The target was a BACON domain-containing protein from Bacteroidota.

Target sequence: MITCLLFGVIAQANVNLRYYNKDSKTHKFEVKIAGSTKTVEFGSSRTASVTIQGGSEKAEIKTDCGWITVTNNSKIEIKDGCIVIK

Starting antibody Fv, numbered sequentially along each chain: VH: EVQLVQSGAEVKKPGESLKISCKGSGYDFTDYAIGWVRQMPGKGLEWMGDIYPKKSYTTYSEKFKVQVTISADKSISTAYLQWSSLKASDTAMYYCARIRGKYYSNPIRYFAYWGQGTLVTVSS VL: DIVMTQTPLSLSVTPGQPASISCRSSQSVLGSNGNSYLHWYLQKPGQSPQLLIYKASNRASGVPDRFSGSGSGTDFTLKISRVEAEDVGVYYCSQSFGRELTFGQGTKVEIK

A model of the two together, with the target as the first chain:
Amino acid sequence: MITCLLFGVIAQANVNLRYYNKDSKTHKFEVKIAGSTKTVEFGSSRTASVTIQGGSEKAEIKTDCGWITVTNNSKIEIKDGCIVIK
Amino acid sequence: EVQLVQSGAEVKKPGESLKISCKGSGYDFTDYAIGWVRQMPGKGLEWMGDIYPKKSYTTYSEKFKVQVTISADKSISTAYLQWSSLKASDTAMYYCARIRGKYYSNPIRYFAYWGQGTLVTVSS
Amino acid sequence: DIVMTQTPLSLSVTPGQPASISCRSSQSVLGSNGNSYLHWYLQKPGQSPQLLIYKASNRASGVPDRFSGSGSGTDFTLKISRVEAEDVGVYYCSQSFGRELTFGQGTKVEIK
Repeated sequence: MITCLLFGVIAQANVNLRYYNKDSKTHKFEVKIAGSTKTVEFGSSRTASVTIQGGSEKAEIKTDCGWITVTNNSKIEIKDGCIVIK
Repeated sequence: EVQLVQSGAEVKKPGESLKISCKGSGYDFTDYAIGWVRQMPGKGLEWMGDIYPKKSYTTYSEKFKVQVTISADKSISTAYLQWSSLKASDTAMYYCARIRGKYYSNPIRYFAYWGQGTLVTVSS
Repeated sequence: DIVMTQTPLSLSVTPGQPASISCRSSQSVLGSNGNSYLHWYLQKPGQSPQLLIYKASNRASGVPDRFSGSGSGTDFTLKISRVEAEDVGVYYCSQSFGRELTFGQGTKVEIK
């Protein structure tokens, strides 16, 4: 017998973002999630997904235009180094 | 014409709950964040937080995050500011305001449209 | 928090004369894209605040051209080239670069 609870929703909250980077440069932004700091890369001129792992459904991202908080499953656009939540 | 219309003035006692409203019209309500700004009598402006209704995404000032709840009902184009237990120090004018630009981003958190204000008086 | 400090806190102006208000931020509000995320509001007596200037130097819709903003980074100025009676009220600067949005303490402008 396989118990679905072993594969159920555990407190492994992450922030999955769907992004469109309209800039011709790859952006590497500082991200704070659940007290940890890391760098996350957003590839140039593309639409893609990125997962920010860290045990929270919220993350704070320092962009070229200041800090913004994002949540799991947000759709974002990056232009002129700024993040816009769609 | 973009308009933000707030609920009327309130007179309350300490310990009571309160929910005040801000109804947006003349635009797609879900596409623009609504911020809440407090002005204590004779004092300046204080940002309390904002909501992006499309995602129910909220951002709170650290000062206010444990004191108030910000919410919205997209079906009636209305944002809310709510206290579970009012204090006399909550006596103030409360404004709702809409960001100038579409969607939500830190750089666009400046408010081009303002409600008329809701005066909340909390006294014994 | 980015603290916004306005000077002066009060200003009496003869009608038709210029006025100038300074706003200083405790940290830079300049983005690497060249924009300064500093904004100006006017609250006329008995009224809601209204946006005057956004991103340091851009006039909001309907704002007369006697209002201008300048500055970058940490030091900003709002100028009124010729003060009119309708310009009385409290002027606030605000920044949207930091995690929290903050306002200056306000500058009250009165007519002599």

Every structure and binding outcome described here came from computational prediction, not from measurement.

## Mutant 1

Heavy-chain Y57N with light-chain G31H and R99T was predicted to destabilize the complex severely relative to the starting design, the first baseline. Heavy-chain Y57 had lain against target T69, V70, T71 and I85 and hydrogen-bonded to the T69 backbone, while light-chain R99 had formed a salt bridge with target E60. The mutant could not be placed reliably, but the shorter side chains plausibly fell short of these partners.

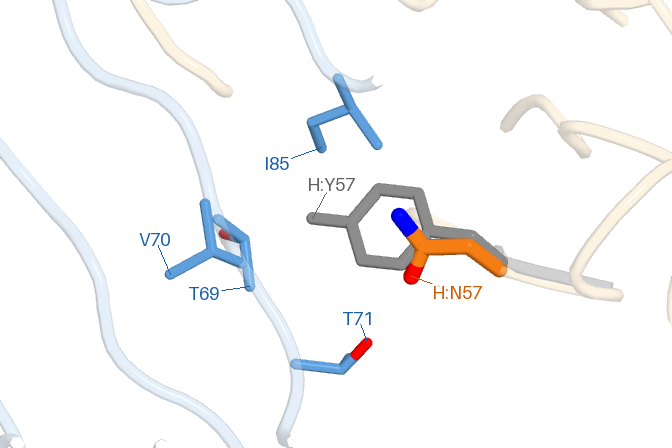
Heavy-chain Y57N overlaid on the baseline pose near target T69, V70, T71 and I85, with the old side chain gray, the new one orange and target residues blue. These views use one predicted model apiece and draw its polar contacts as dashes; a bond that most other predictions lack is treated as absent in the text.

## Mutant 2

With heavy-chain Y57Q and Y103E and light-chain R99Y, predicted binding was far weaker. No dependable binding mode emerged. Heavy-chain Y103 had rested on target V84 and K86, so two aromatic contacts were exchanged for polar side chains, probably a poor match for this partly hydrophobic surface.

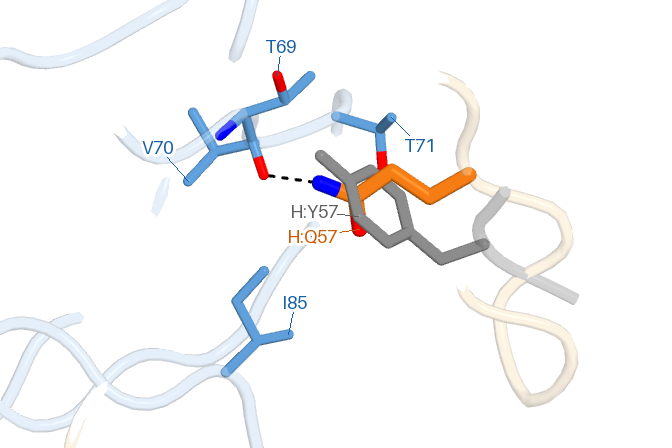
Heavy-chain Y57Q beside target T69, V70, T71 and I85.

## Mutant 3

Heavy-chain Y52Q and Y104I with light-chain N33F and R99D were predicted to be very damaging. Both tyrosines had contacted target I85, and the aspartate put a negative charge where arginine had paired with target E60. Either change could have hurt, though the mutant's placement was too uncertain to tell.

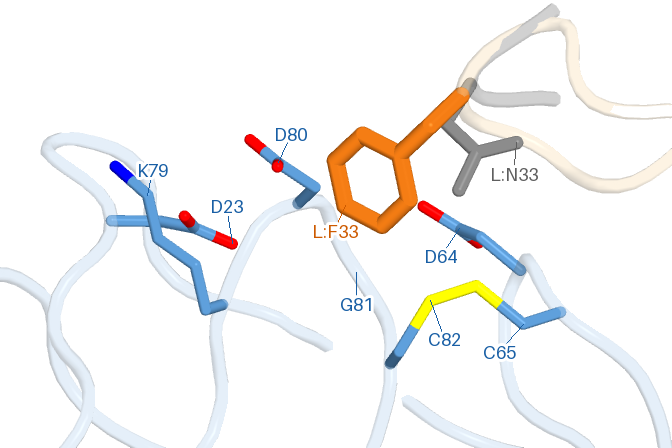
Light-chain N33F overlaid on the baseline pose near target D64, C65, D80 and C82.

## Mutant 4

Heavy-chain Y104F and N106P with light-chain S32R were predicted to be tolerated, leaving binding about the same, and were not kept. The arginine formed a salt bridge with target D64, and heavy-chain residue 106 moved from target W67 and I68 to C82 and V84. Hydrogen bonds to the target backbone at W67, T69, I83 and I85 disappeared, perhaps cancelling the gains.

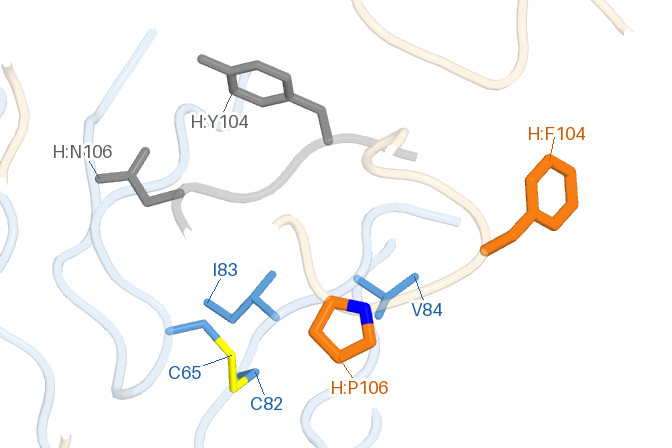
Heavy-chain N106P and Y104F near target C65, C82, I83 and V84, with the old binder overlaid on the new pose.

## Mutant 5

Heavy-chain S105T and P107G with light-chain G98T were predicted to stabilize the complex, and this became the baseline. Heavy-chain T105 kept serine's hydrogen bond to the target I83 backbone, and light-chain T98 reached target W67. The new glycine largely gave up proline's contact with target C65, but may have let the loop adjust: heavy-chain N106 left target W67 and hydrogen-bonded to T63. Heavy-chain K54 also engaged target K86. No single replacement could be credited.

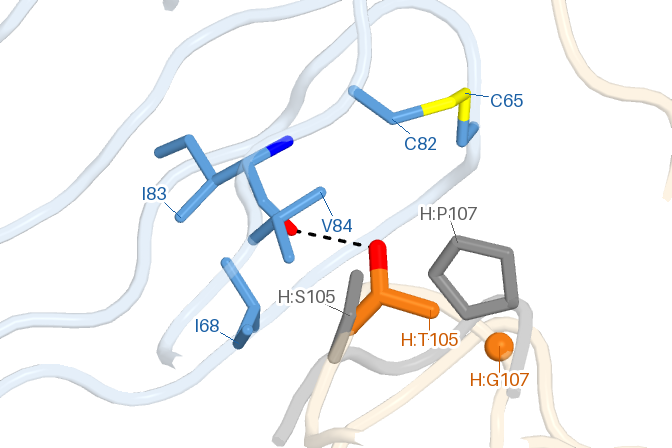
Heavy-chain S105T and P107G with target C65, I68, I83 and V84.

## Mutant 6

The mutant carrying heavy-chain Y104R and N106S and light-chain F97H and T98R was predicted to bind much more weakly. Heavy-chain Y104 had covered target I68 and I85, light-chain F97 had lain along target K62, G66 and W67, and heavy-chain N106 had supplied hydrogen bonds. No trustworthy complex resulted, so the loss of these contacts was only a likely explanation.

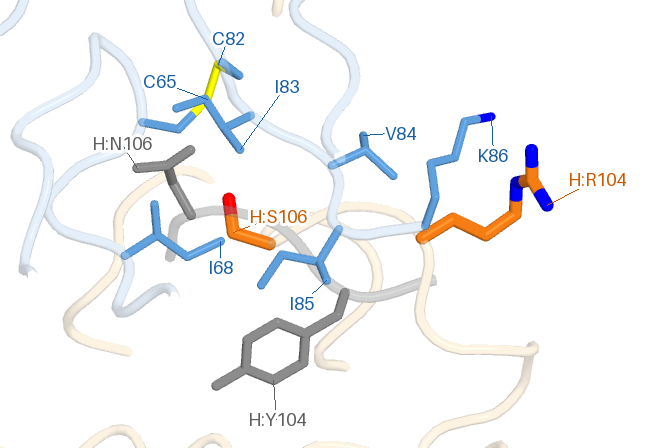
Heavy-chain N106S and Y104R near target C65, I68, I83 and I85.

## Mutant 7

Heavy-chain K54R, N106L and G107Y were predicted to be advantageous and were carried forward. The tyrosine settled against target G66 and W67 and hydrogen-bonded to the W67 backbone. The leucine made no lasting contact, and the arginine only grazed target K86. Elsewhere, heavy-chain Y103 reached target E77 and light-chain N33 bonded to the target D80 backbone. These gains may together have outweighed the hydrogen bonds lost at heavy-chain positions 54, 57 and 106.

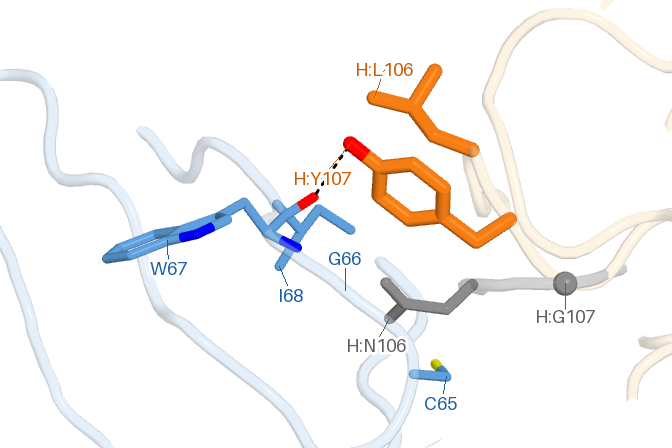
Heavy-chain N106L and G107Y near target C65 to I68, with the old binder overlaid on the new pose.

## Mutant 8

Predicted binding was far weaker after heavy-chain Y52F, K55H and K102G and light-chain S36T. Heavy-chain Y52 had leaned on target K86, but the other three residues had made little or no contact. The mutant had no reliable placement, and the old contacts did not explain so large a loss.

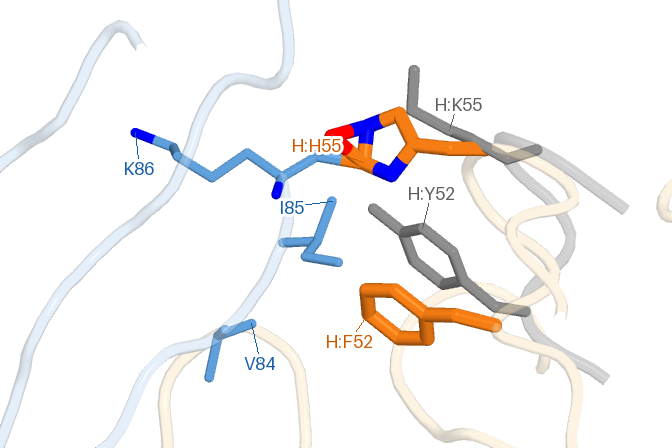
Heavy-chain Y52F and K55H beside target V84, I85 and K86.

## Mutant 9

With heavy-chain Y104F, L106P and Y107A and light-chain S32R, the antibody was predicted to bind more tightly, and it became the baseline. Proline met target I68 where leucine had found no partner, alanine sat against target C65, and phenylalanine preserved the main-chain hydrogen bond with target I85. Arginine added a salt bridge to target D64 while keeping the backbone pairing there. Heavy-chain Y52 and Y57 also gained contact with target I85.

Three of these replacements had been neutral as a set in mutant 4, where the backbone bonds to target D64, I83 and I85 were lost. Their value therefore seemed to depend on the surrounding residues.

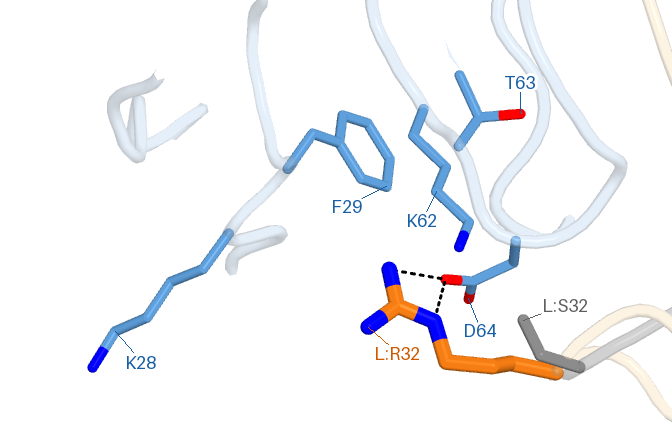
Light-chain S32R near target K28, F29, K62, T63 and D64.

## Mutant 10

Heavy-chain F104Y and P106N with light-chain F97K were predicted to destabilize the complex greatly. The proline had touched target I68, and light-chain F97 had covered target C65 and G66. A flexible, charged lysine was probably a poor substitute for that ring, although no convincing complex was available to inspect.

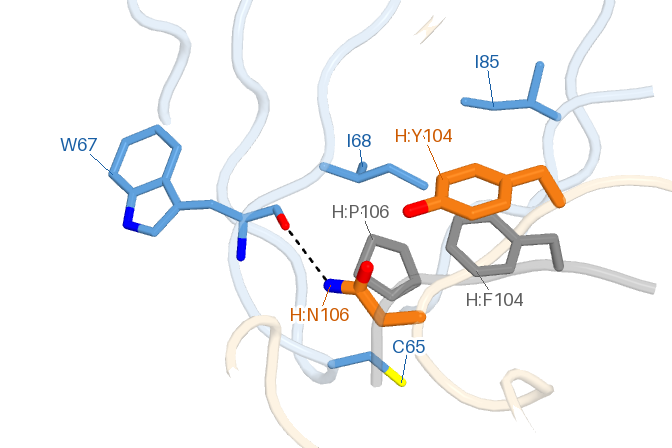
Heavy-chain F104Y and P106N with target C65, W67, I68 and I85.

## Mutant 11

Heavy-chain F104Y, P106N and R109K with light-chain G31S were predicted to be highly damaging. The asparagine and serine gained hydrogen bonds to the target backbone at W67 and D64, respectively. However, proline's contact with target I68 was gone, heavy-chain Y57 left target I85, and light-chain R32 lost its backbone pairing with target D64. The added polar contacts apparently did not compensate.

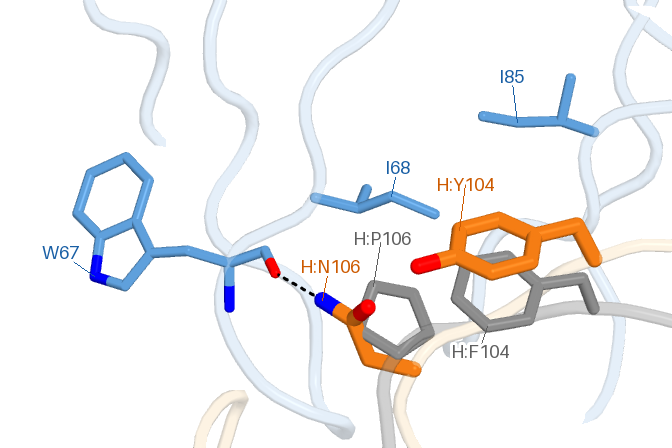
Heavy-chain F104Y and P106N beside target W67, I68 and I85.

## Mutant 12

Reverting heavy-chain F104Y and light-chain R32S and T98G made predicted binding weaker. Serine still hydrogen-bonded to target D64 but could not form the salt bridge. Contacts at the other two positions were unchanged, making the lost charge pair the likeliest cause, though it was not tested alone.

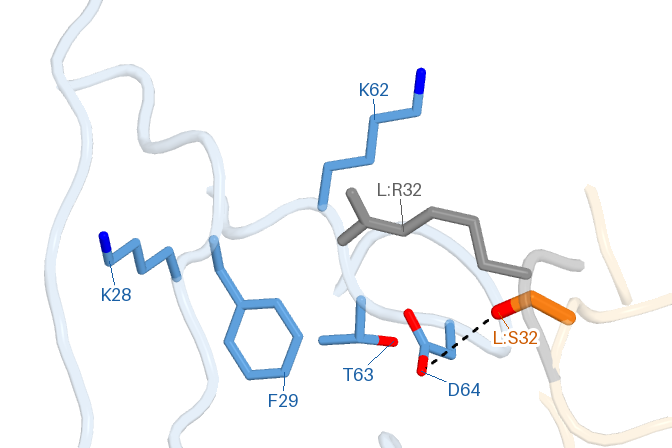
Light-chain R32S near target K28, F29, K62, T63 and D64.

## Mutant 13

An antibody with heavy-chain T59Y and R109F and light-chain Y37R and R99M was predicted to bind far more weakly. Of the original four residues, only light-chain Y37 had made steady contact in the baseline, against target C65. A charge beside that nonpolar residue may have been unfavorable, but the mutant's orientation was uncertain and effects on loop shape were also possible.

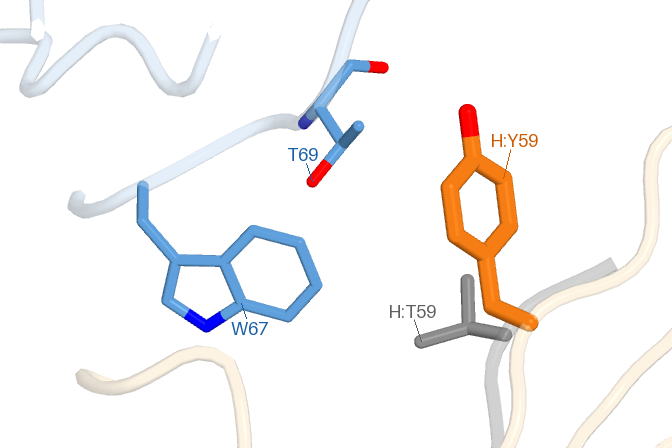
Heavy-chain T59Y overlaid on the baseline pose near target W67 and T69.

## Mutant 14

Heavy-chain Y57N and T105D with light-chain F97L were predicted to destabilize the complex sharply. All three replaced interface residues, and no credible binding mode remained. Heavy-chain T105 had touched target V84 and bonded to the I83 backbone. If its hydroxyl had been the donor, a charged aspartate could not have taken over.

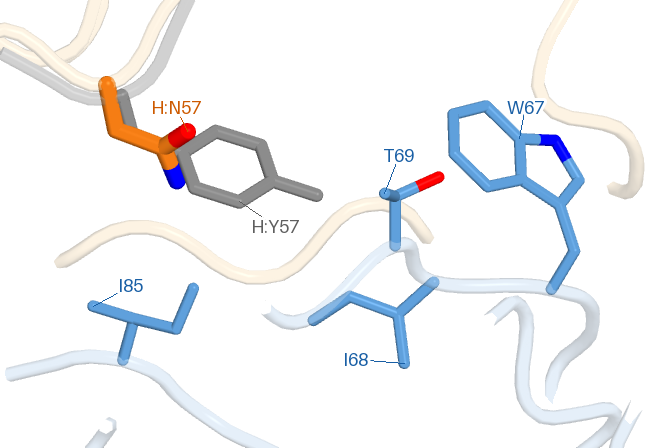
Heavy-chain Y57N overlaid on the baseline pose near target W67, I68, T69 and I85.

## Mutant 15

For heavy-chain F104Y and P106N with light-chain N33S, predicted binding was much weaker. The asparagine engaged target W67 instead of I68, and the serine bonded to the target D64 backbone, so the contacts alone hardly explained the drop. Mutants 10, 11 and 15 all shared heavy-chain F104Y and P106N, whereas mutant 12 kept the proline and suffered less. This suggested that proline's rigidity or its contact with target I68 mattered in this version of the loop.

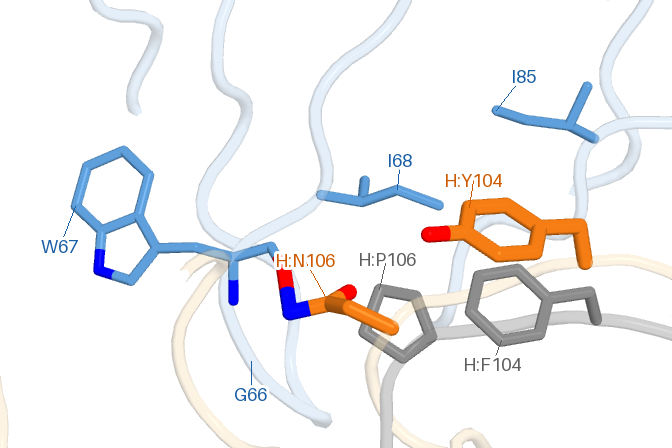
Heavy-chain P106N and F104Y with target G66, W67, I68 and I85.

## Mutant 16

Heavy-chain Y52I with light-chain N33L and F97Y was predicted to be severely damaging. Isoleucine removed the ring that had met target I85 and K86, leucine put a hydrophobic group beside target D64, and tyrosine added a hydroxyl to the ring over target C65 and G66. Without a dependable structure, none could be singled out.

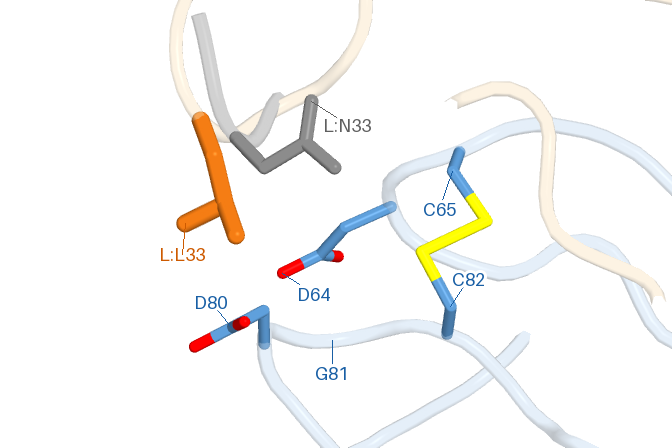
Light-chain N33L overlaid on the baseline pose near target D64, C65, D80 and C82.

## Mutant 17

Heavy-chain Y57L and A107G with light-chain F97V gave far weaker predicted binding. Leucine still touched target T69 but lost the hydrogen bond there and the reach to I85, while glycine and valine made no steady contact. Heavy-chain F104 gained contact with target I68 and I85, apparently too little to offset three smaller side chains.

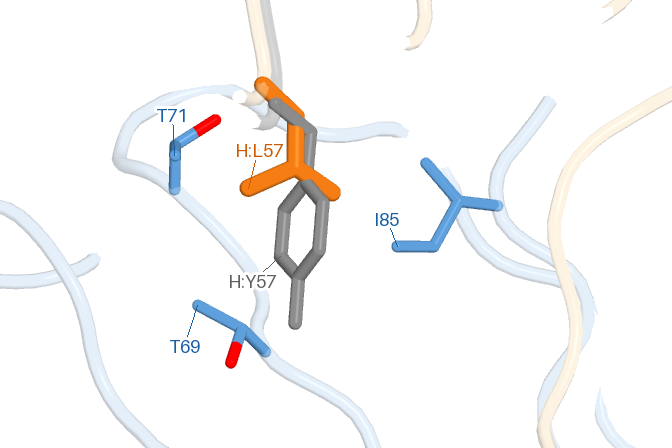
Heavy-chain Y57L near target T69, T71 and I85, with the old binder overlaid on the new pose.

## Mutant 18

Heavy-chain F104Y with light-chain G31S and F97K was predicted to destabilize the complex strongly. The first two replacements left their contacts unchanged, but lysine only brushed target C65 and no longer covered G66. Heavy-chain Y57 also lost its bond to the target T69 backbone. Removal of the light-chain ring seemed the most likely cause.

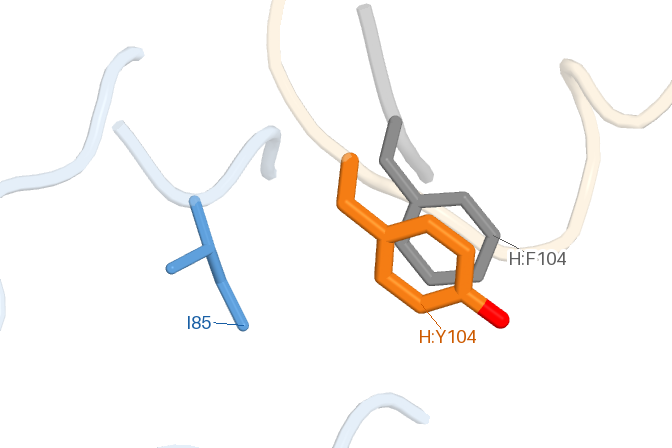
Heavy-chain F104Y beside target I85.

## What the predictions favored

The best design was mutant 9, predicted to bind far more tightly than the start, with moderate confidence in its modelled interface. It carried heavy-chain K54R, Y104F, S105T, N106P and P107A, and light-chain S32R and G98T.

Final sequence: VH: EVQLVQSGAEVKKPGESLKISCKGSGYDFTDYAIGWVRQMPGKGLEWMGDIYPRKSYTTYSEKFKVQVTISADKSISTAYLQWSSLKASDTAMYYCARIRGKYFTPAIRYFAYWGQGTLVTVSS VL: DIVMTQTPLSLSVTPGQPASISCRSSQSVLGRNGNSYLHWYLQKPGQSPQLLIYKASNRASGVPDRFSGSGSGTDFTLKISRVEAEDVGVYYCSQSFTRELTFGQGTKVEIK

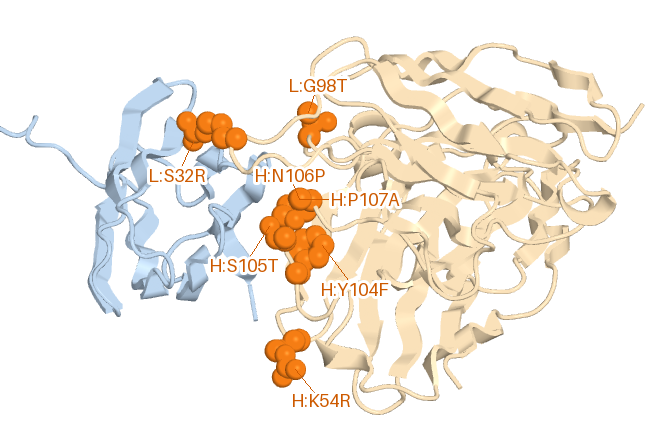
The final complex, with the target pale blue, the binder pale orange and side chains that differ from the start as orange spheres.

The predictions favored a binder that hydrogen-bonded to the target's exposed backbone and covered the nonpolar residues beside it. In the heavy chain, this meant an aromatic residue at 104 pairing its main chain with target I85, and a small hydroxyl side chain at 105 for target I83. In the final loop, proline at 106 and alanine at 107 suited target I68 and C65, although other pairs had served earlier. Heavy-chain tyrosines at 52, 57 and 103 covered target T69 and V84 to K86. In the light chain, the preferences were arginine at 32 for target D64, tyrosine at 37 against target C65, and phenylalanine at 97 over target C65 and G66.

The predictions argued against shrinking or charging these aromatic residues, or trading nonpolar contact for extra hydrogen bonds in the final loop. Every mutant that replaced heavy-chain Y52 or Y57 or light-chain F97 was predicted to bind far more weakly, even when the change was conservative. Because replacements always came in groups, each preference for a single position remained an inference.